A glutamate on one helix of the target, an MmcQ/YjbR family DNA-binding protein from Runella, sits among hydrogen bonds from the starting nanobody's CDR2 loop. All structures here, and every verdict on whether binding goes up, goes down or holds, are computed rather than measured.

Target: MIDVEQAYTILSGVPTAVEVPHFDKPAYKIRGKIFATFNIENKWVTIKLTPEQQTIWCEDPSFYPVPNKWGQYGWTHVDLNRVKKAAFIGAIETACHNIINKEPNRKRK

Starting nanobody: QVQLVESGGGLVQPGGSLRLSCAASGFSFSDGNVLYMGWFRQAPGQGLEAVAAIFSFLGTIYYADSVKGRFTISRDNSKNTLYLQMNSLRAEDTAVYYCAALLFYDDPSRGVQRYWGQGTLVTVSS

Predicted starting complex, target first:
């Protein structure tokens, strides 16, 4: 179980994470790409995983695919009322890792 | 009692090298309650910039674009020490460098804590 303040501290504490508005909720970017959004009202964080990673992480019932086409691309809800801190932290790094270690697009001139 | 103690700062000429060290105590790098350890810097009149970090779960390494290729972050788990090897130093690298760690605890009164060292000054000047 992770409360709203703890989730905020973890998400905003990611090195170089920038909080931005995304529709009506906060999103968190690293290198210009969203790795997580935070739905405070519903008490979930939504992270971008690969579909392969999603399959593995969703073996823990605290993780479940977004119930639309975005879920098919790997977007995954994390239930803050259920998830353990270690699992949340590991999942956050996994989402950030995909951005940090993707083959970079060419640097913009 | 978590402590981070930086060392290795000093005055160096452009093109030179320094190695910063951060000795950690009160936790181990291999503890399951660490998100990352890393280096931040603050130049005079500027905000805090993340320089490099190692995340604990996968070992993901982050570098700021301004230092990529010149700086190398590493750790020695047997010494519980984080390093920053800084090569090809430039005047714009002049800053106070801080070691940082983000830890989470099961104890509700501690929760999620970010720890900082005291900082070590790096001056790159002719």
């Amino acid at each position: 179980m992770i409360d709203v303040e703890q989730a905020y501290t973890i998400l905003s504490g990611v090195p170089t994470a920038v909080e931005v508005p995304h529709f009506d909720k906060p999103a968190y970017k690293i290198r210009g790409k969203i790795f997580a959004t935070f739905n405070i009202e519903n008490k979930w964080v939504t992270i971008k995983l690969t579909p392969e990673q999603q399959t593995i992480w969703c073996e823990d019932p605290s993780f479940y695919p977004v119930p639309n086409k975005w879920g098919q691309y790997g977007w995954t809800h994390v239930d803050l009322n259920r998830v353990k801190k270690a699992a949340f932290i590991g999942a956050i790094e996994t989402a950030c890792h995909n951005i940090i270690n993707k083959e970079p697009n060419r640097k913009r001139k | 009692q978590v402590q981070l103690v930086e060392s290795g700062g000093g005055l160096v000429q452009p093109g030179g090298s320094l190695r910063l060290s951060c000795a950690a105590s009160g936790f181990s790098f291999s503890d399951g309650n660490v998100l990352y350890m890393g280096w931040f810097r603050q130049a005079p009149g500027q905000g805090l910039e993340a320089v490099a970090a190692i995340f604990s779960f996968l070992g993901t390494i982050y570098y700021a674009d301004s230092v990529k290729g010149r700086f190398t972050i590493s750790r020695d788990n047997s010494k519980n020490t984080l390093y920053l090897q800084m090569n090809s130093l430039r005047a714009e690298d002049t800053a106070v460098y801080y070691c940082a760690a983000l830890l989470f605890y099961d104890d509700p009164s501690r929760g999620v804590q970010r720890y900082w060292g005291q900082g070590t000054l790096v001056t790159v000047s002719s």

That glutamate is E93. Numbering runs sequentially along each chain and follows no antibody scheme. Each trial is made on the current lead.

## Trial 1: V34A

Binder V34, in CDR1, only grazes target I89. With V34A in place, predicted binding rises, and this design becomes the current lead. A34 has no steady contact. Binder V112 gains target K85, while F55 and F57 lose packing on target V14 and E93, respectively. These shifts do not readily explain the gain.

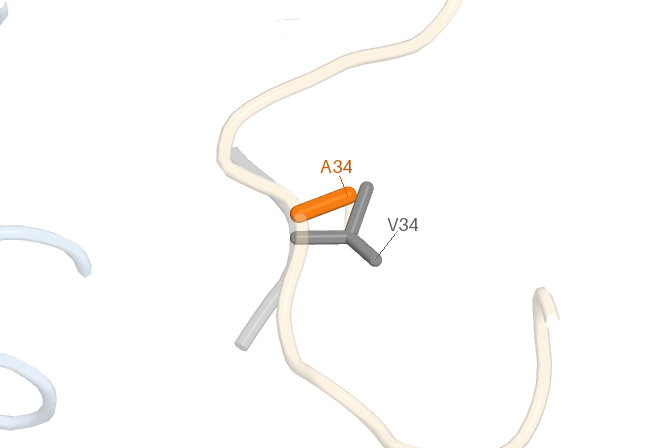
V34A, with the old side chain gray and the new one orange; target residues, blue in close-ups, are too distant to appear here. Dashes in these pictures mark polar contacts in a single prediction; the text goes by what most predictions agree on, which may be fewer bonds.

## Trial 2: L102H

Binder L102, in CDR3, rests against target I10 and G13. L102H presumably makes the binder inferior to the current lead. Histidine keeps both contacts, but other CDR3 residues lose target K85 and A86. A polar ring probably suits this nonpolar patch less well than leucine.

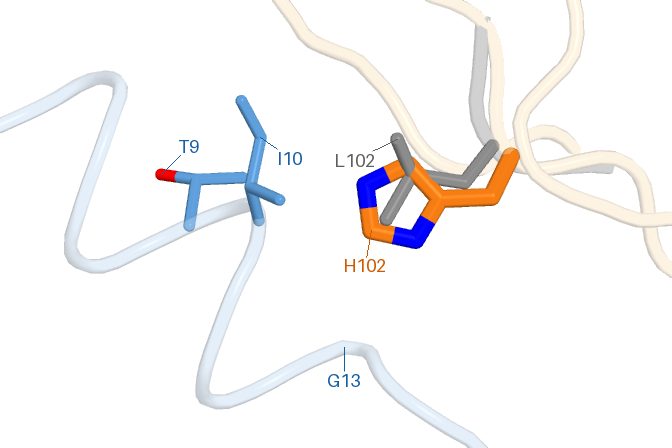
L102H beside target T9, I10 and G13.

## Trial 3: L102V

L102V shortens the same side chain over target I10 and G13. The predicted effect on binding is strongly unfavorable. Valine makes no steady contact, so being hydrophobic is apparently not enough without leucine's reach.

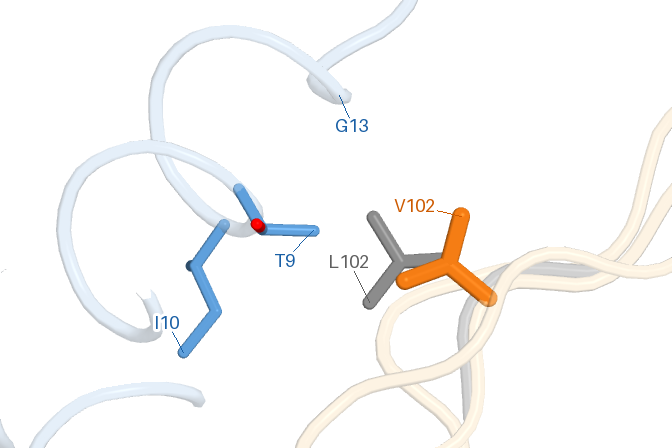
L102V with target T9, I10 and G13.

## Trial 4: L58Y

Binder L58, in CDR2, lies against target E93 and H97, and its backbone hydrogen-bonds to E93. With L58Y in place, predicted binding falls sharply. Tyrosine keeps E93 and adds packing and a hydrogen bond to target T94, but leaves H97. The large ring may fit too poorly for an extra bond to compensate.

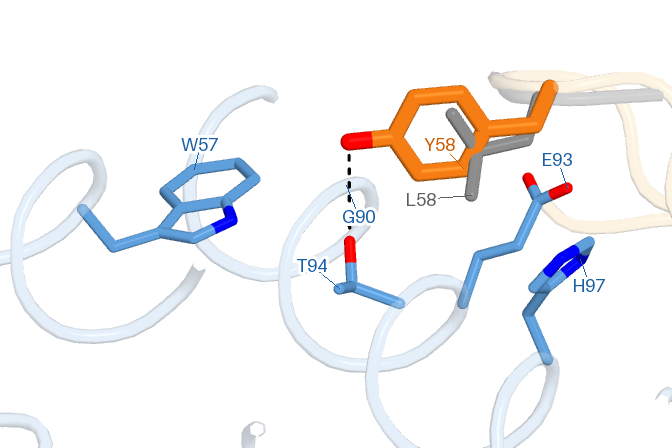
L58Y among target W57, E93, T94 and H97.

## Trial 5: Y36F

Binder Y36, in CDR1, touches target P15 and hydrogen-bonds to the backbone of G13. Y36F is expected to bind less well than the current lead. The ring meets both residues, but the bond goes with the hydroxyl, and binder R114 also loses its bond to G13. These bonds likely help seat the binder.

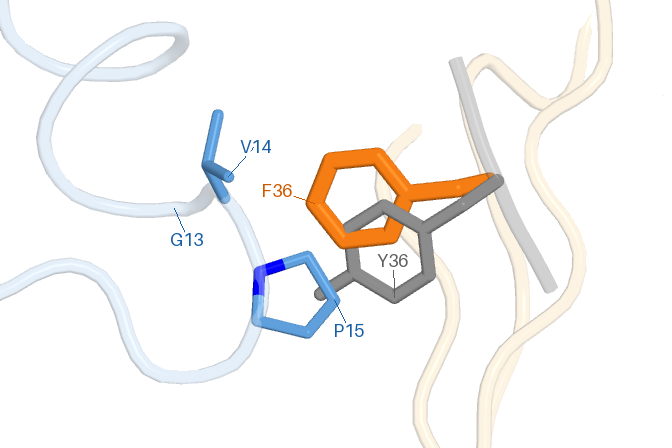
Y36F next to target G13, V14 and P15.

## Trial 6: L35T+F57V

Binder L35, in CDR1, contacts target I89. F57, in CDR2, covers target W57 and G90 and makes a backbone bond to E93. The pair is computed to be unfavorable for binding. T35 retains I89, while V57 touches I89 and G90 and keeps the bond but loses W57. Lost aromatic packing is a plausible cause, though neither swap is tested alone.

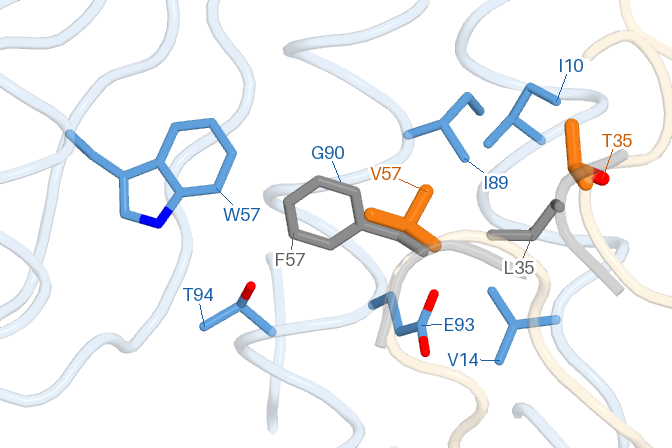
L35T+F57V near target W57, I89, G90 and E93.

## Trial 7: L58D+Y62L

In CDR2, binder L58 meets target E93 and H97, and Y62 spans target T16, R31 and I100. With both swaps in place, predicted binding drops steeply. No reliable bound arrangement emerges, so new contacts cannot be read. Aspartate may repel E93, and leucine may cover less surface than tyrosine.

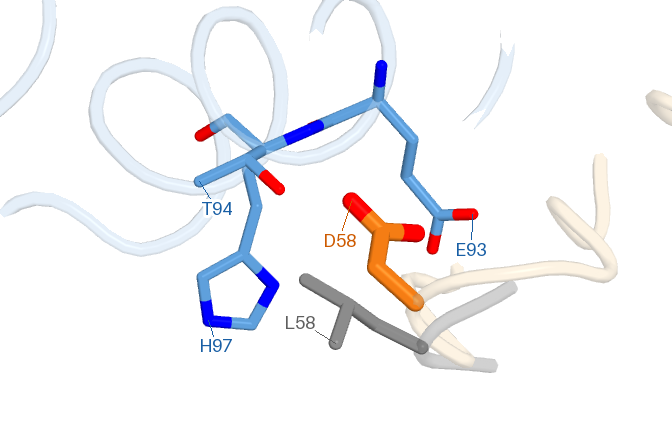
L58D laid onto the earlier design's pose, by target E93, T94 and H97.

## Trial 8: Y36K+T60N

Binder Y36 engages target G13 and P15. T60, in CDR2, hydrogen-bonds to target E93 and H97 and touches I100. Y36K+T60N presumably leaves the binder far inferior to the current lead. The complex cannot be modelled with confidence. Either swap could disturb hydrogen bonds that depend on a well-placed hydroxyl.

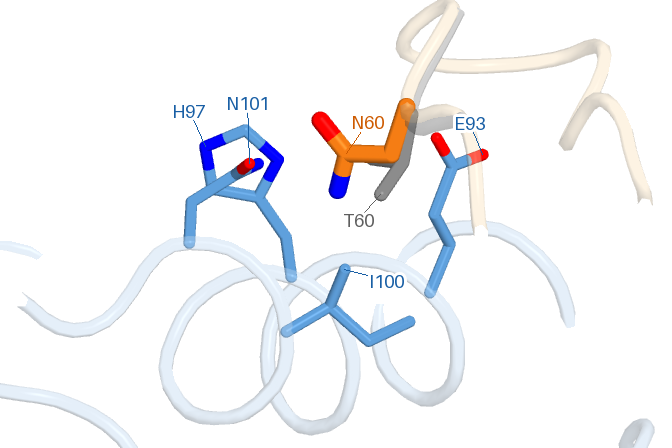
T60N overlaid on the earlier design's pose, with target E93, H97, I100 and N101.

## Trial 9: L58S

L58S puts a small polar side chain where leucine meets target E93 and H97. The modelled effect on binding is highly unfavorable. The binder's placement becomes uncertain. Serine adds neither bulk nor charge, which suggests that leucine's nonpolar packing itself matters.

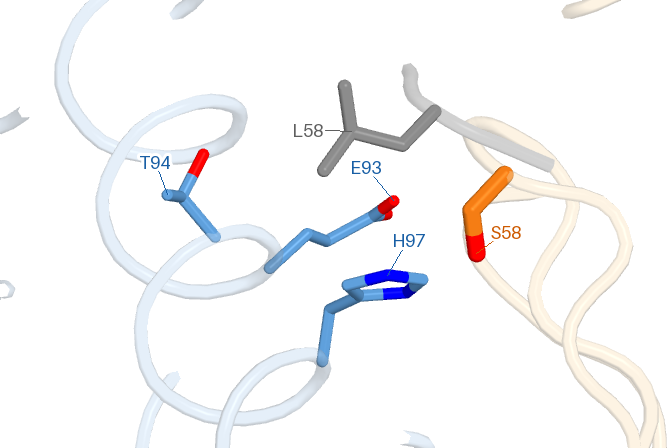
L58S beside target E93, T94 and H97.

## Trial 10: F55D

Binder F55, in CDR2, nestles against target P15, E93 and I100. With F55D in place, predicted binding plunges. No dependable pose is found. The swap removes a broad nonpolar ring and probably brings a negative charge close to E93.

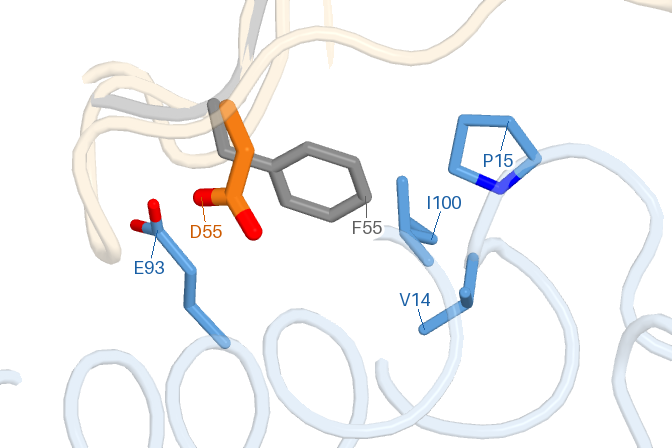
F55D placed on the earlier design's pose, amid target V14, P15, E93 and I100.

## Trial 11: A53F+T60H

Binder A53, in CDR2, touches target P15, while T60 engages target E93, H97 and I100. The variant is expected to bind far less well than the current lead. Its position on the target is unresolved. Both swaps add bulk, so crowding at either site could be responsible.

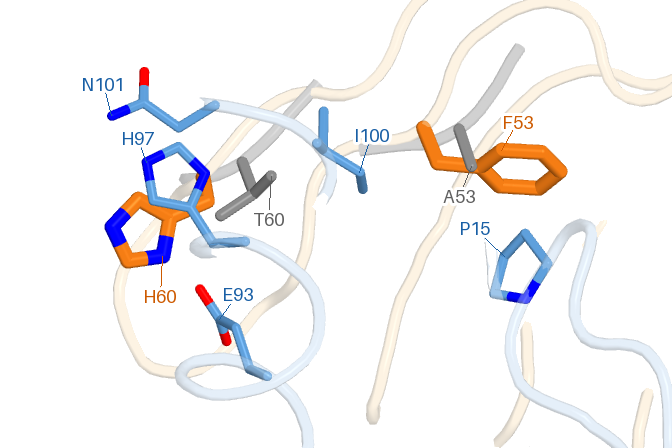
A53F+T60H with target P15, E93, H97 and I100.

## Trial 12: A53I+F55K

Binder A53 and F55 share target P15, and F55 also reaches E93 and I100. The computed effect on binding is very unfavorable. Again there is no trustworthy pose. Lysine might complement E93, yet both charges tried at 55 fare badly, hinting at a need for nonpolar surface. A53I may also contribute.

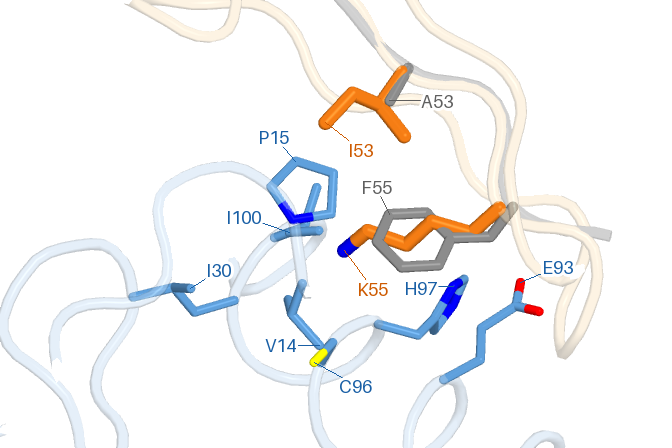
A53I+F55K laid onto the earlier design's pose, near target V14, P15, E93 and I100.

## Trial 13: L102N+R114S

In CDR3, binder L102 covers target I10 and G13, and R114 bonds to the G13 backbone. With L102N+R114S in place, predicted binding falls a long way. N102 makes its own bond to G13 but gives up the packing, S114 has no steady contact, and binder Y36 loses its G13 bond. One new hydrogen bond seems unable to repay these losses.

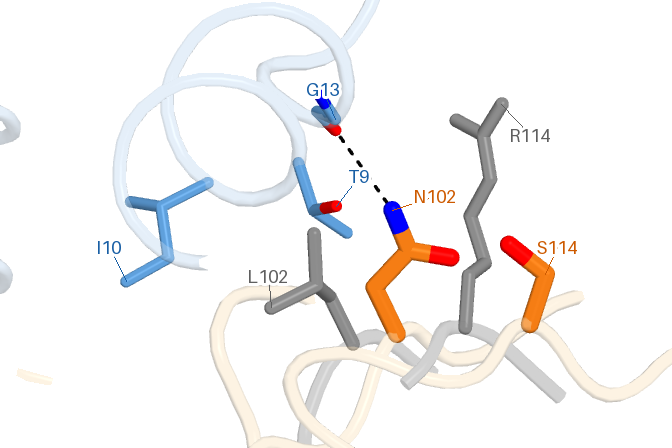
L102N+R114S by target T9, I10 and G13.

## Trial 14: L58K

L58K brings a positive charge to the position facing target E93 and H97. It presumably makes the binder much weaker than the current lead. Lysine keeps the backbone bond and packing with E93, but shows no salt bridge and loses H97. A compact nonpolar side chain appears to matter more here than an opposite charge.

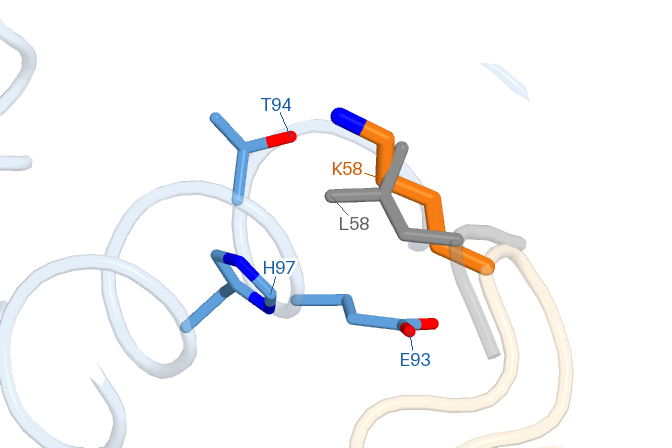
L58K alongside target E93, T94 and H97.

## Trial 15: I61H

Binder I61, in CDR2, just brushes target I100. The predicted effect of I61H is unfavorable for binding. Histidine makes the same marginal contact, so the contacts leave this result unexplained.

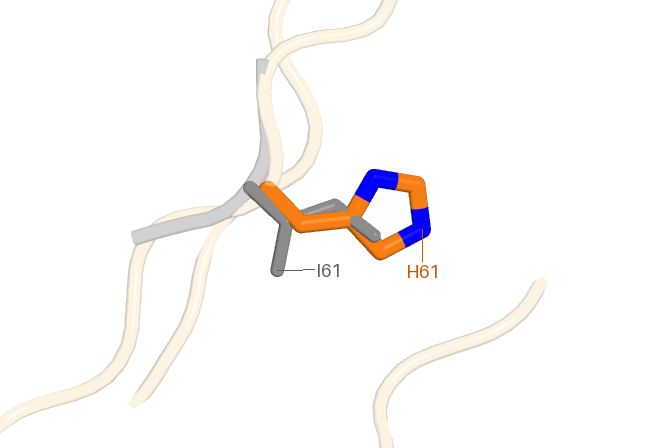
I61H, with no target residue near enough to draw.

## Trial 16: F57Y+Y105H

Binder F57 lies on target W57 and G90 and bonds to E93 through its backbone. Y105, in CDR3, has a backbone hydrogen bond with target K85. With both swaps in place, predicted binding rises sharply, and this design becomes the current lead.

Y57 keeps the contacts of phenylalanine, while H105 has no steady partner. Neighboring binder F104 gains target I2 and Q6 and leaves A86. That repacking may underlie the gain, but neither swap can be credited alone.

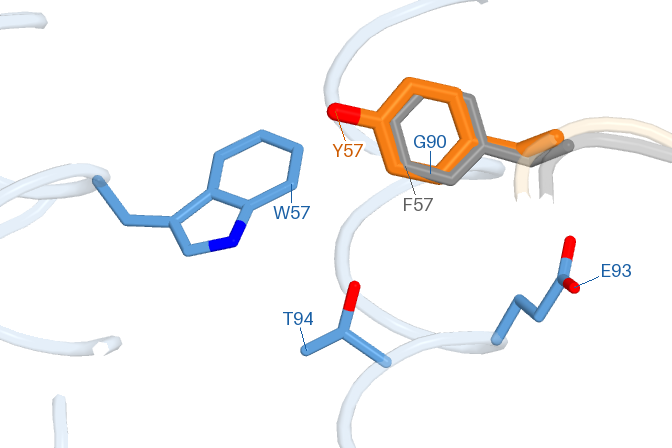
F57Y against target W57, G90, E93 and T94.

## What the target wants

The best design carries V34A+F57Y+Y105H. It has a confidently modelled interface and is predicted to bind far better than the starting nanobody.

Final nanobody: QVQLVESGGGLVQPGGSLRLSCAASGFSFSDGNALYMGWFRQAPGQGLEAVAAIFSYLGTIYYADSVKGRFTISRDNSKNTLYLQMNSLRAEDTAVYYCAALLFHDDPSRGVQRYWGQGTLVTVSS

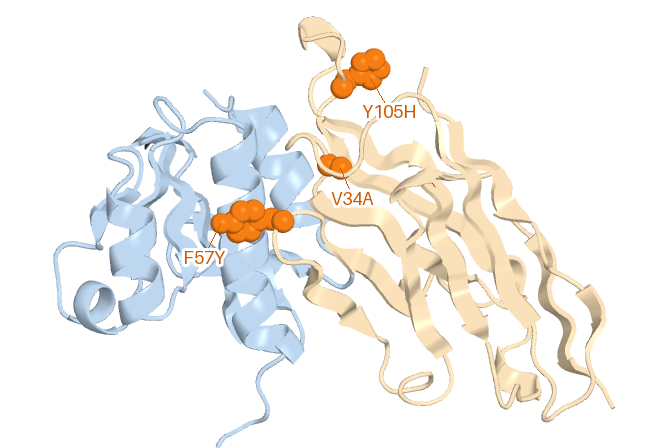
The final complex, with the target pale blue, the binder pale orange and the side chains changed by V34A+F57Y+Y105H as orange spheres.

The predictions favor a CDR2 whose backbone at 57 to 60 hydrogen-bonds to target E93. Around it they favor phenylalanine at binder 55 against target P15, an aromatic ring at 57 against target W57, and leucine at 58 against target H97. Binder T60 supplies side-chain bonds to E93 and H97, and Y62 covers target T16 and R31, though both are changed only in pairs.

Around target I10 and G13, the predictions favor the hydroxyl of binder Y36 and the nonpolar reach of L102. Binder F104 and V112, never swapped, add packing on that same helix. Positions 34 and 105 accept alanine and histidine without steady contact.

The models argue against charge at 55, against charged, small polar or bulky replacements at 58, and against shorter or more polar side chains at 102. They also suggest caution with bulk at 53 and 60, and with trading existing nonpolar packing for a new hydrogen bond.